User: My target is an IrrE N-terminal-like domain-containing protein from Actinomycetes, possibly just one domain of it.

Target sequence: MWDPQRTADEYGVPVHVVRLPDGLAGCTDGAQVWVDDRLTHTERRCTLAHELVHVWAGHTGHQSPKVEAWVRRTTTRLLLRGHDVERVLRTEPTLWDAAERLGVTVPVLTDHLHTTQGAHLSRVK

Starting 76-residue minibinder: SNLTLQEIFQLAQKDEEARRIAVHMLVEKFKAGELENLPDFQKDMLIGMVEHFLEQKGVTEKEREQAEEIIEALEQ

Folding the sequences together gives this model.
Amino acid sequence: MWDPQRTADEYGVPVHVVRLPDGLAGCTDGAQVWVDDRLTHTERRCTLAHELVHVWAGHTGHQSPKVEAWVRRTTTRLLLRGHDVERVLRTEPTLWDAAERLGVTVPVLTDHLHTTQGAHLSRVK
Amino acid sequence: SNLTLQEIFQLAQKDEEARRIAVHMLVEKFKAGELENLPDFQKDMLIGMVEHFLEQKGVTEKEREQAEEIIEALEQ
């Protein structure tokens, strides 16, 4: 399972765990990343991955909705690399259980299903 | 080559014309064998970039074939 903290370390991207405003899980200035100190381990993994895509891409400020959608798709590819997502969806009783087993948040798993058009949201078991 | 893979990736973020140029540079690196043995992170970032290019209007048949070949190689 890919660890975005190791990738951040390898590329010299500082990651700061601090209290952020309510509703903000993470942010970046294009060189470093801040993540909210209230995040679960899984939420931090997904949030840091998302911010690293921005950093690698050289995004320093606001991005258009189309670019943000592309960032989410690329983030999801990174987080789910090497997993048999279809098999997990067939074997887990809920989308929440599937996301937990995959080490991602439900929004990330939902984005994956939307992108692949594999609409198996209600077909677990 | 003039640019690193990250610099090519960042060029692709500027606009559709820059992204086309970046993909053409990536094709040259691919022909030169420079996309072998990349870290998985870099493979997934480059796949994302090439897929973004393929969504543009005006992609030629040759460009599509080359882009798809690169994606297939990086998915290994």

Where does the binder sit?

Expert: On a mostly helical surface, where target W56 and W70 offer aromatic faces and R73, R77 and R81 form a positive edge. Binder helices 1 and 3 make most of the contacts. Every structure and every gain, loss or tie described here is a computational estimate, not a measurement.

User: What does the binder mutation I47→T do?

Expert: I47, in helix 3, rests against target R77. With threonine, predicted affinity falls sharply, and the complex cannot be modelled reliably. The arginine's hydrocarbon stem may need a larger nonpolar neighbour.

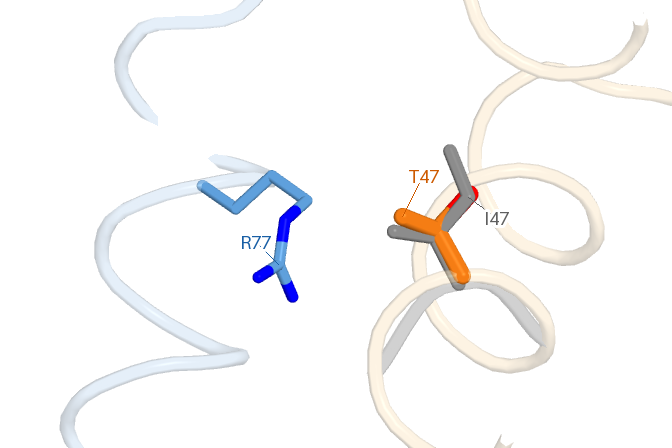
I47→T beside target R77, with the old side chain gray, the new one orange and target residues blue. Only one of the repeated predictions is pictured each time, with dashes for its possible hydrogen bonds; the text goes by what most predictions agree on, which may be fewer bonds.

User: And G48→S, next door?

Expert: G48 offers only a backbone hydrogen bond to target W70. Predicted affinity increases. Serine touches and hydrogen-bonds to both target W70 and T74, probably using space that glycine leaves empty. This variant becomes the current lead.

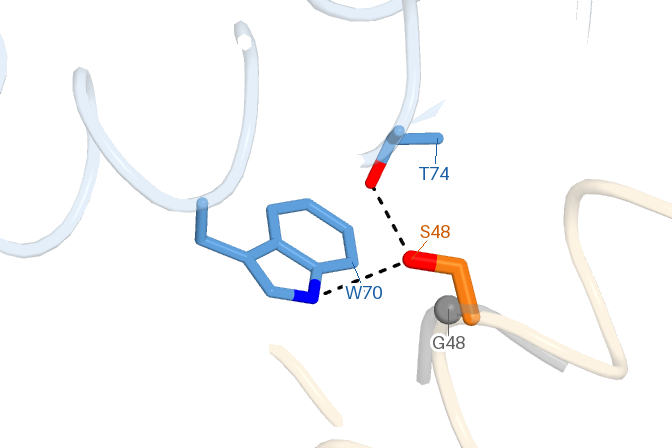
G48→S with target W70 and T74.

User: What about Q13→V in helix 1?

Expert: Q13 lies against target A57 and W70. Predicted binding is weaker. Valine keeps both contacts, but binder Q10 loses touch with target G58. A short, branched side chain may fit this helix position less well.

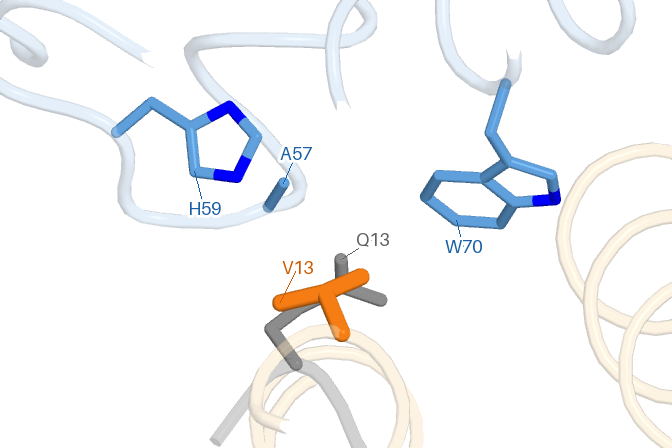
Q13→V with target A57, H59 and W70.

User: How does D44→Y fare?

Expert: D44, in helix 3, touches target R77, L78 and R81 and forms a salt bridge with R81. Predicted affinity decreases greatly. Tyrosine loses R77 and the salt bridge, and binder D40 also parts from R81, suggesting that the bulky ring disturbs this corner.

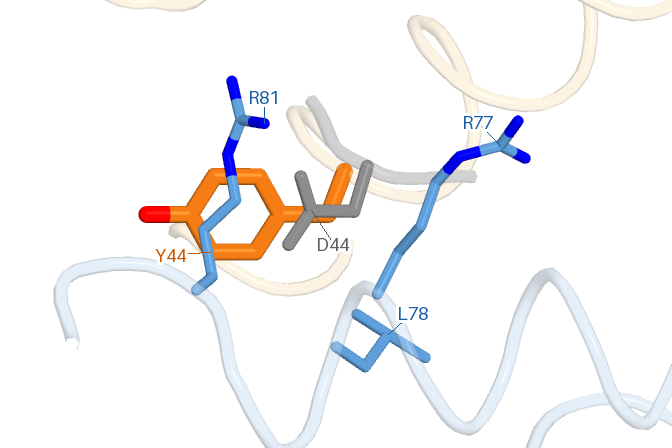
D44→Y with target R77, L78 and R81.

User: Suppose we combine Q10→T/K43→Q/M45→L.

Expert: Q10 hydrogen-bonds to the backbone of target W56 and touches A57 and G58. Binder K43 sits against the like-charged target R81, while M45 nestles among target V53, W56 and T74. Predicted binding is far weaker, with no dependable placement of the binder. No single mutation can be blamed.

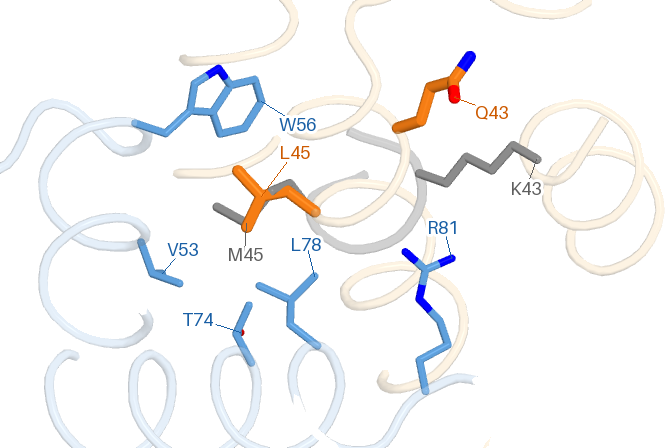
M45→L and K43→Q with target V53, W56, T74, L78 and R81.

User: What happens with S48→F?

Expert: S48 is hydrogen-bonded to target W70 and T74. Predicted affinity falls steeply. Phenylalanine leaves W70 and lies across target T74, R77, L78 and R81, while binder D40 loses its salt bridge. The rigid ring probably cannot fit where serine sits.

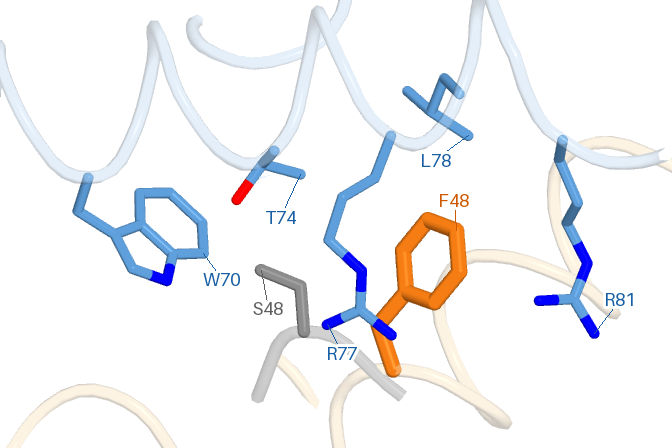
S48→F with target W70, T74, R77, L78 and R81.

User: And S48→D?

Expert: This replaces the same hydroxyl beside target W70 and T74. Predicted binding is much weaker, and no trustworthy arrangement emerges. Burying a carboxylate there may be costly, even with arginines nearby.

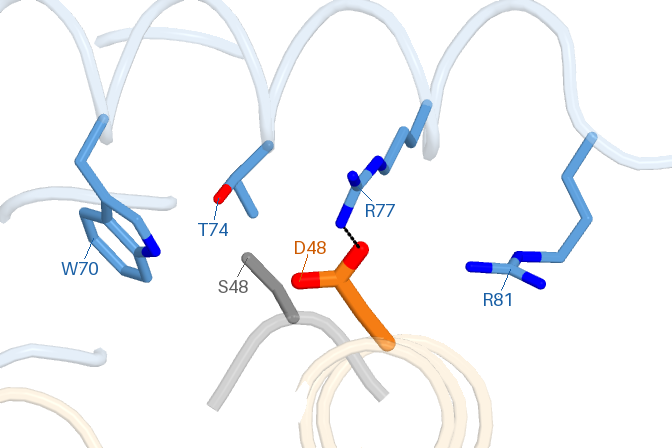
S48→D with target W70, T74, R77 and R81.

User: How about E51→R?

Expert: E51, in helix 3, forms a salt bridge with target R77. There is a large decrease in predicted affinity. The new arginine sits near R77, so repulsion likely replaces attraction.

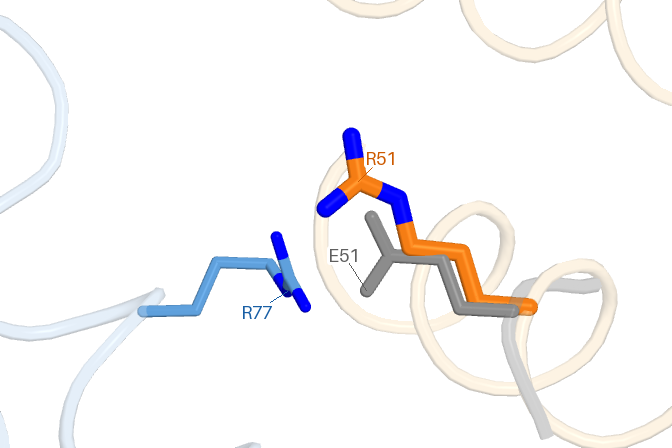
E51→R with target R77.

User: What does M45→I do?

Expert: M45 spans target V53, W56 and T74. Predicted affinity falls. Isoleucine keeps V53 and W56 but misses T74, so methionine's longer, flexible chain may fill this hollow better.

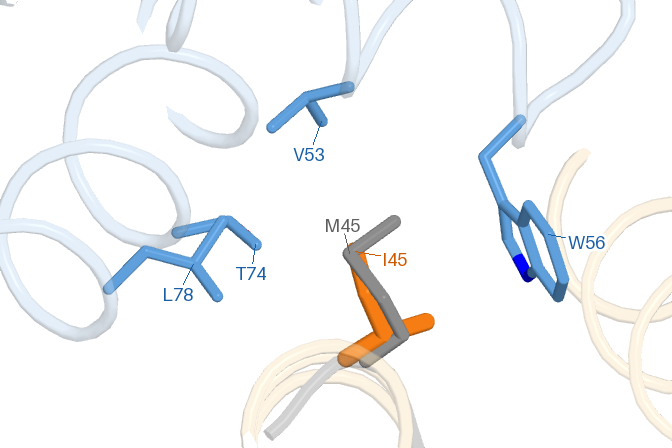
M45→I with target V53, W56, T74 and L78.

User: And Q13→R?

Expert: In the current lead, Q13 touches target A57 and W70. Predicted binding is far weaker. The binder's position becomes too uncertain for contacts to explain why.

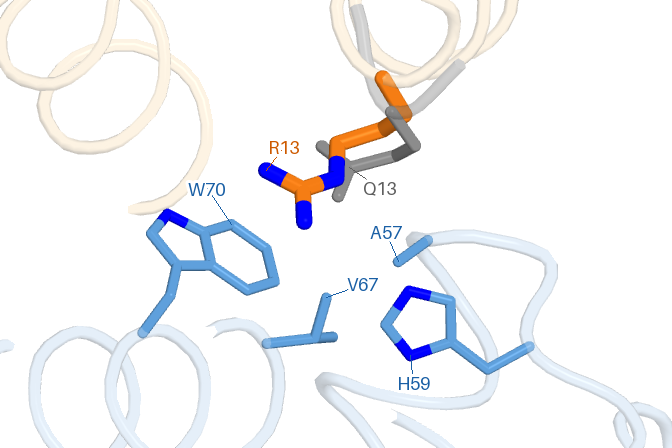
Q13→R with target A57, H59, V67 and W70.

User: What about Q42→E?

Expert: Q42, in helix 3, hydrogen-bonds to target Y11 and leans on W56. Predicted affinity rises. Glutamate keeps both interactions and fits more closely against Y11, perhaps because a carboxylate is a good acceptor for the tyrosine hydroxyl. This is now the current lead.

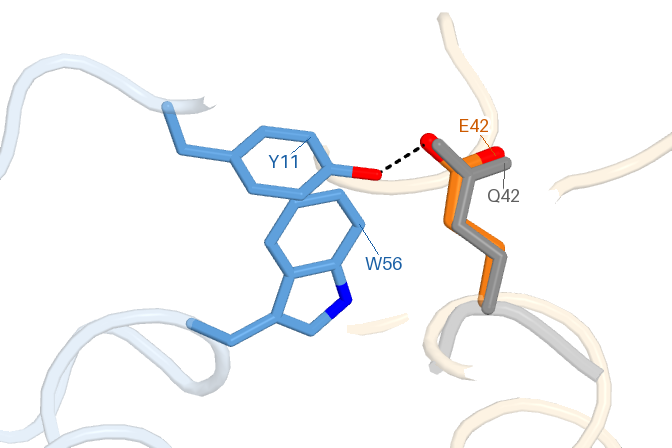
Q42→E with target Y11 and W56.

User: How does F9→V/D44→V/H52→R fare?

Expert: F9, in helix 1, covers target W56, A57 and W70. Binder D44 meets target R77 and L78 and pairs with R81, and binder H52, in helix 3, touches target W70. Predicted affinity increases greatly, making this the current lead.

V9 gives up W70, R52 keeps it, and V44 retains its neighbours without the salt bridge. Binder Q13 regains a hydrogen bond to target H59, and binder F41 reaches target L52, although M45 loses T74. The helices may settle more favorably, but the credit belongs to the mutations together.

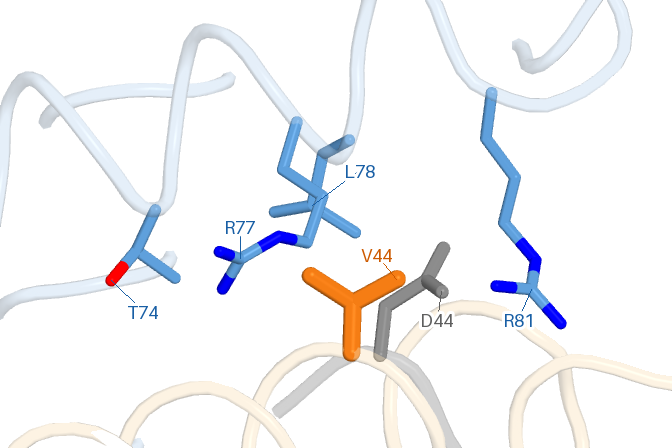
D44→V with target T74, R77, L78 and R81.

User: What does S48→M do on this background?

Expert: S48 touches target W70 and T74, hydrogen-bonding to both. Predicted affinity is essentially unchanged, so serine stays. Methionine keeps the backbone bond to W70, loses the bond to T74 and extends to target R73 and R77, while binder I47 loses R77. Added contact may offset the losses, with a flexible chain fitting where a ring apparently cannot.

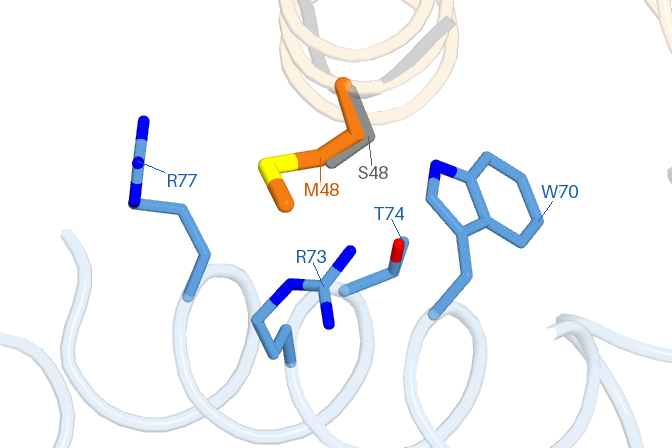
S48→M with target W70, R73, T74 and R77.

User: And Q13→M/S48→P/E75→L?

Expert: Q13 touches target A57, H59 and W70, hydrogen-bonding to H59. Binder S48 bonds to target W70 and T74, and E75, in helix 4, only grazes target R81. Predicted binding is much weaker. M13 and P48 make none of those hydrogen bonds, L75 stays peripheral, and binder E55 loses its salt bridge to target R73. Proline could distort helix 3, but its effect is not isolated.

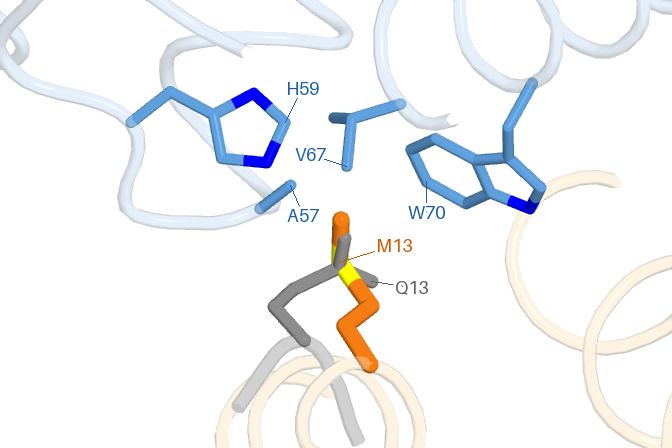
Q13→M with target A57, H59, V67 and W70.

User: What about Q13→R on the current lead?

Expert: Here Q13 has its hydrogen bond to target H59, alongside A57 and W70. Predicted affinity decreases. Arginine abandons those residues and bonds to the backbone of target G58, suggesting that it is too long for glutamine's niche.

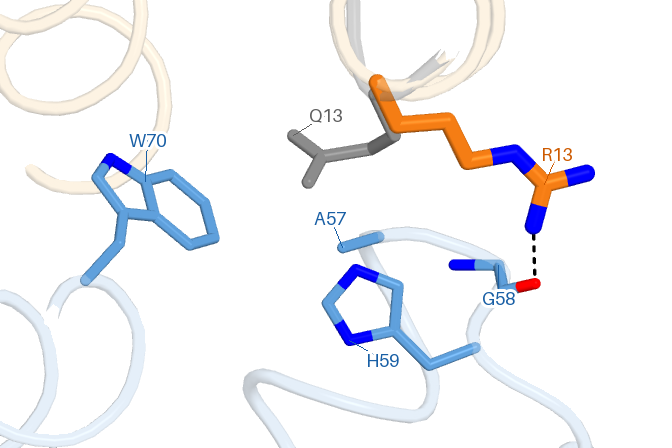
Q13→R with target A57, G58, H59 and W70.

User: How does Q10→I compare?

Expert: Q10 hydrogen-bonds to the backbone of target W56 and lies against A57 and G58. Predicted binding is about the same, and glutamine is kept. Isoleucine loses the bond but still covers A57 and G58, so that coverage may be enough.

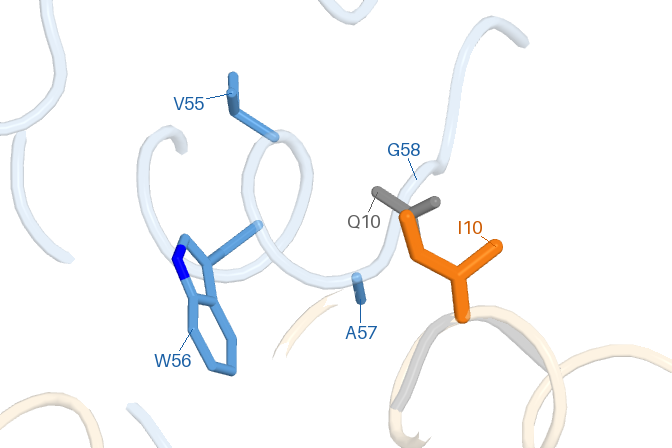
Q10→I with target V55, W56, A57 and G58.

User: And Q10→D?

Expert: The same glutamine contacts with target W56, A57 and G58 are at stake. Predicted affinity falls. Aspartate only skims A57 and G58, and binder Q6 also loses its bond to the W56 backbone. A short, charged side chain probably suits these backbone carbonyls poorly.

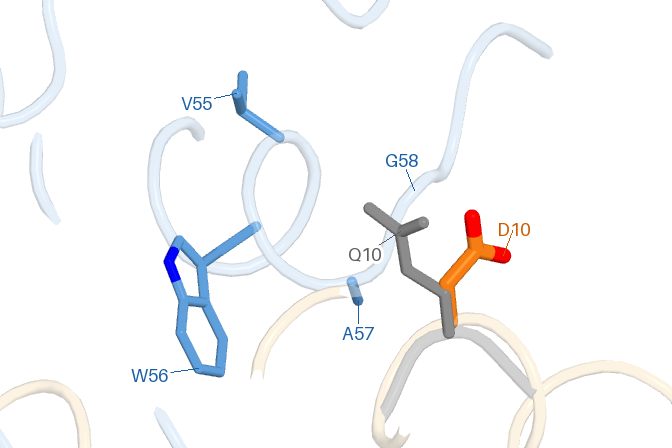
Q10→D with target V55, W56, A57 and G58.

User: What happens with Q6→H/F41→Y/E75→N?

Expert: Q6, in helix 1, touches target W56 and bonds to its backbone. Binder F41 sits among target W2, T7, Y11, L52, W56 and L78, and binder E75 brushes target R81. Predicted binding is weaker. H6 preserves the contacts, Y41 loses W2 but bonds to the L52 backbone, and N75 bonds to R81. Binder Q10 loses its bond to W56. New hydrogen bonds do not guarantee a gain, and the cause cannot be assigned to one mutation.

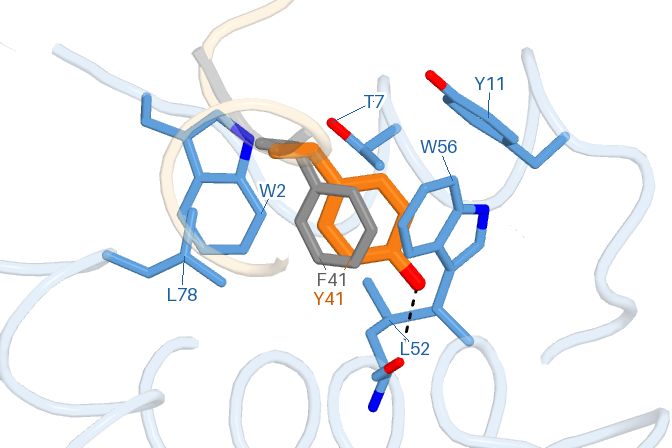
F41→Y with target W2, T7, Y11, L52, W56 and L78.

User: What about E42→F?

Expert: E42 touches target Y11 and W56 and hydrogen-bonds to Y11. Predicted affinity decreases. Phenylalanine touches both rings but cannot make that bond, the likely cost, and binder F41 slips off target L52.

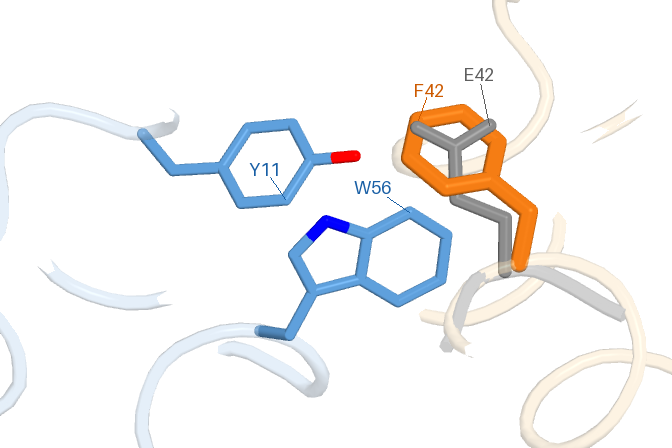
E42→F with target Y11 and W56.

User: Which design comes out best overall?

Expert: The one carrying F9→V/Q42→E/D44→V/G48→S/H52→R. Its predicted binding is far stronger than the starting design's, and its interface is modelled with confidence.

Final sequence: SNLTLQEIVQLAQKDEEARRIAVHMLVEKFKAGELENLPDFEKVMLISMVERFLEQKGVTEKEREQAEEIIEALEQ

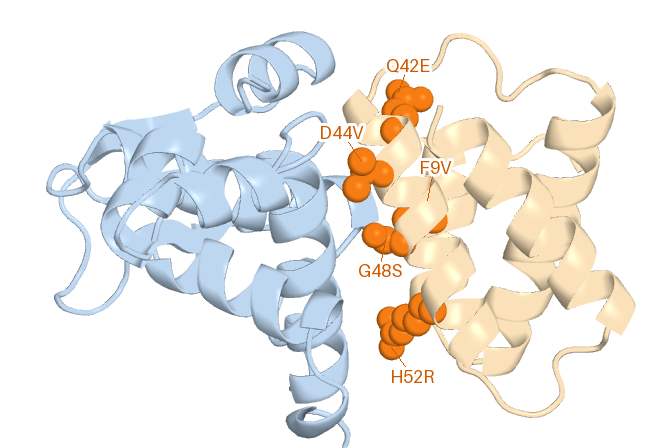
The final complex, with the target pale blue, the binder pale orange and side chains that differ from the start as orange spheres.

User: So what does this target want from a binder?

Expert: The predictions favor a nonpolar core on helix 3: F41 in the pocket around target Y11, W56 and L78, flexible M45 against target V53 and W56, and I47 along target R77. Around that core they favor a hydrogen-bond acceptor at binder position 42, preferably glutamate, and serine or methionine at 48. Binder E51 pairs with target R77, and D40 and E55 supply further acids for R81 and R73, though those last residues are not varied.

On helix 1, the predictions favor glutamine at 13, and glutamine or isoleucine at 10 to cover target A57 and G58, with Q6 bonding to the W56 backbone. Binder V9, V44 and R52 are favored as a set, which suggests that a salt bridge from position 44 is dispensable.

They disfavor aromatic rings at binder positions 42, 44 and 48, aspartate at 10 or 48, valine or arginine at 13, isoleucine at 45, threonine at 47, and a positive charge at 51 facing target R77.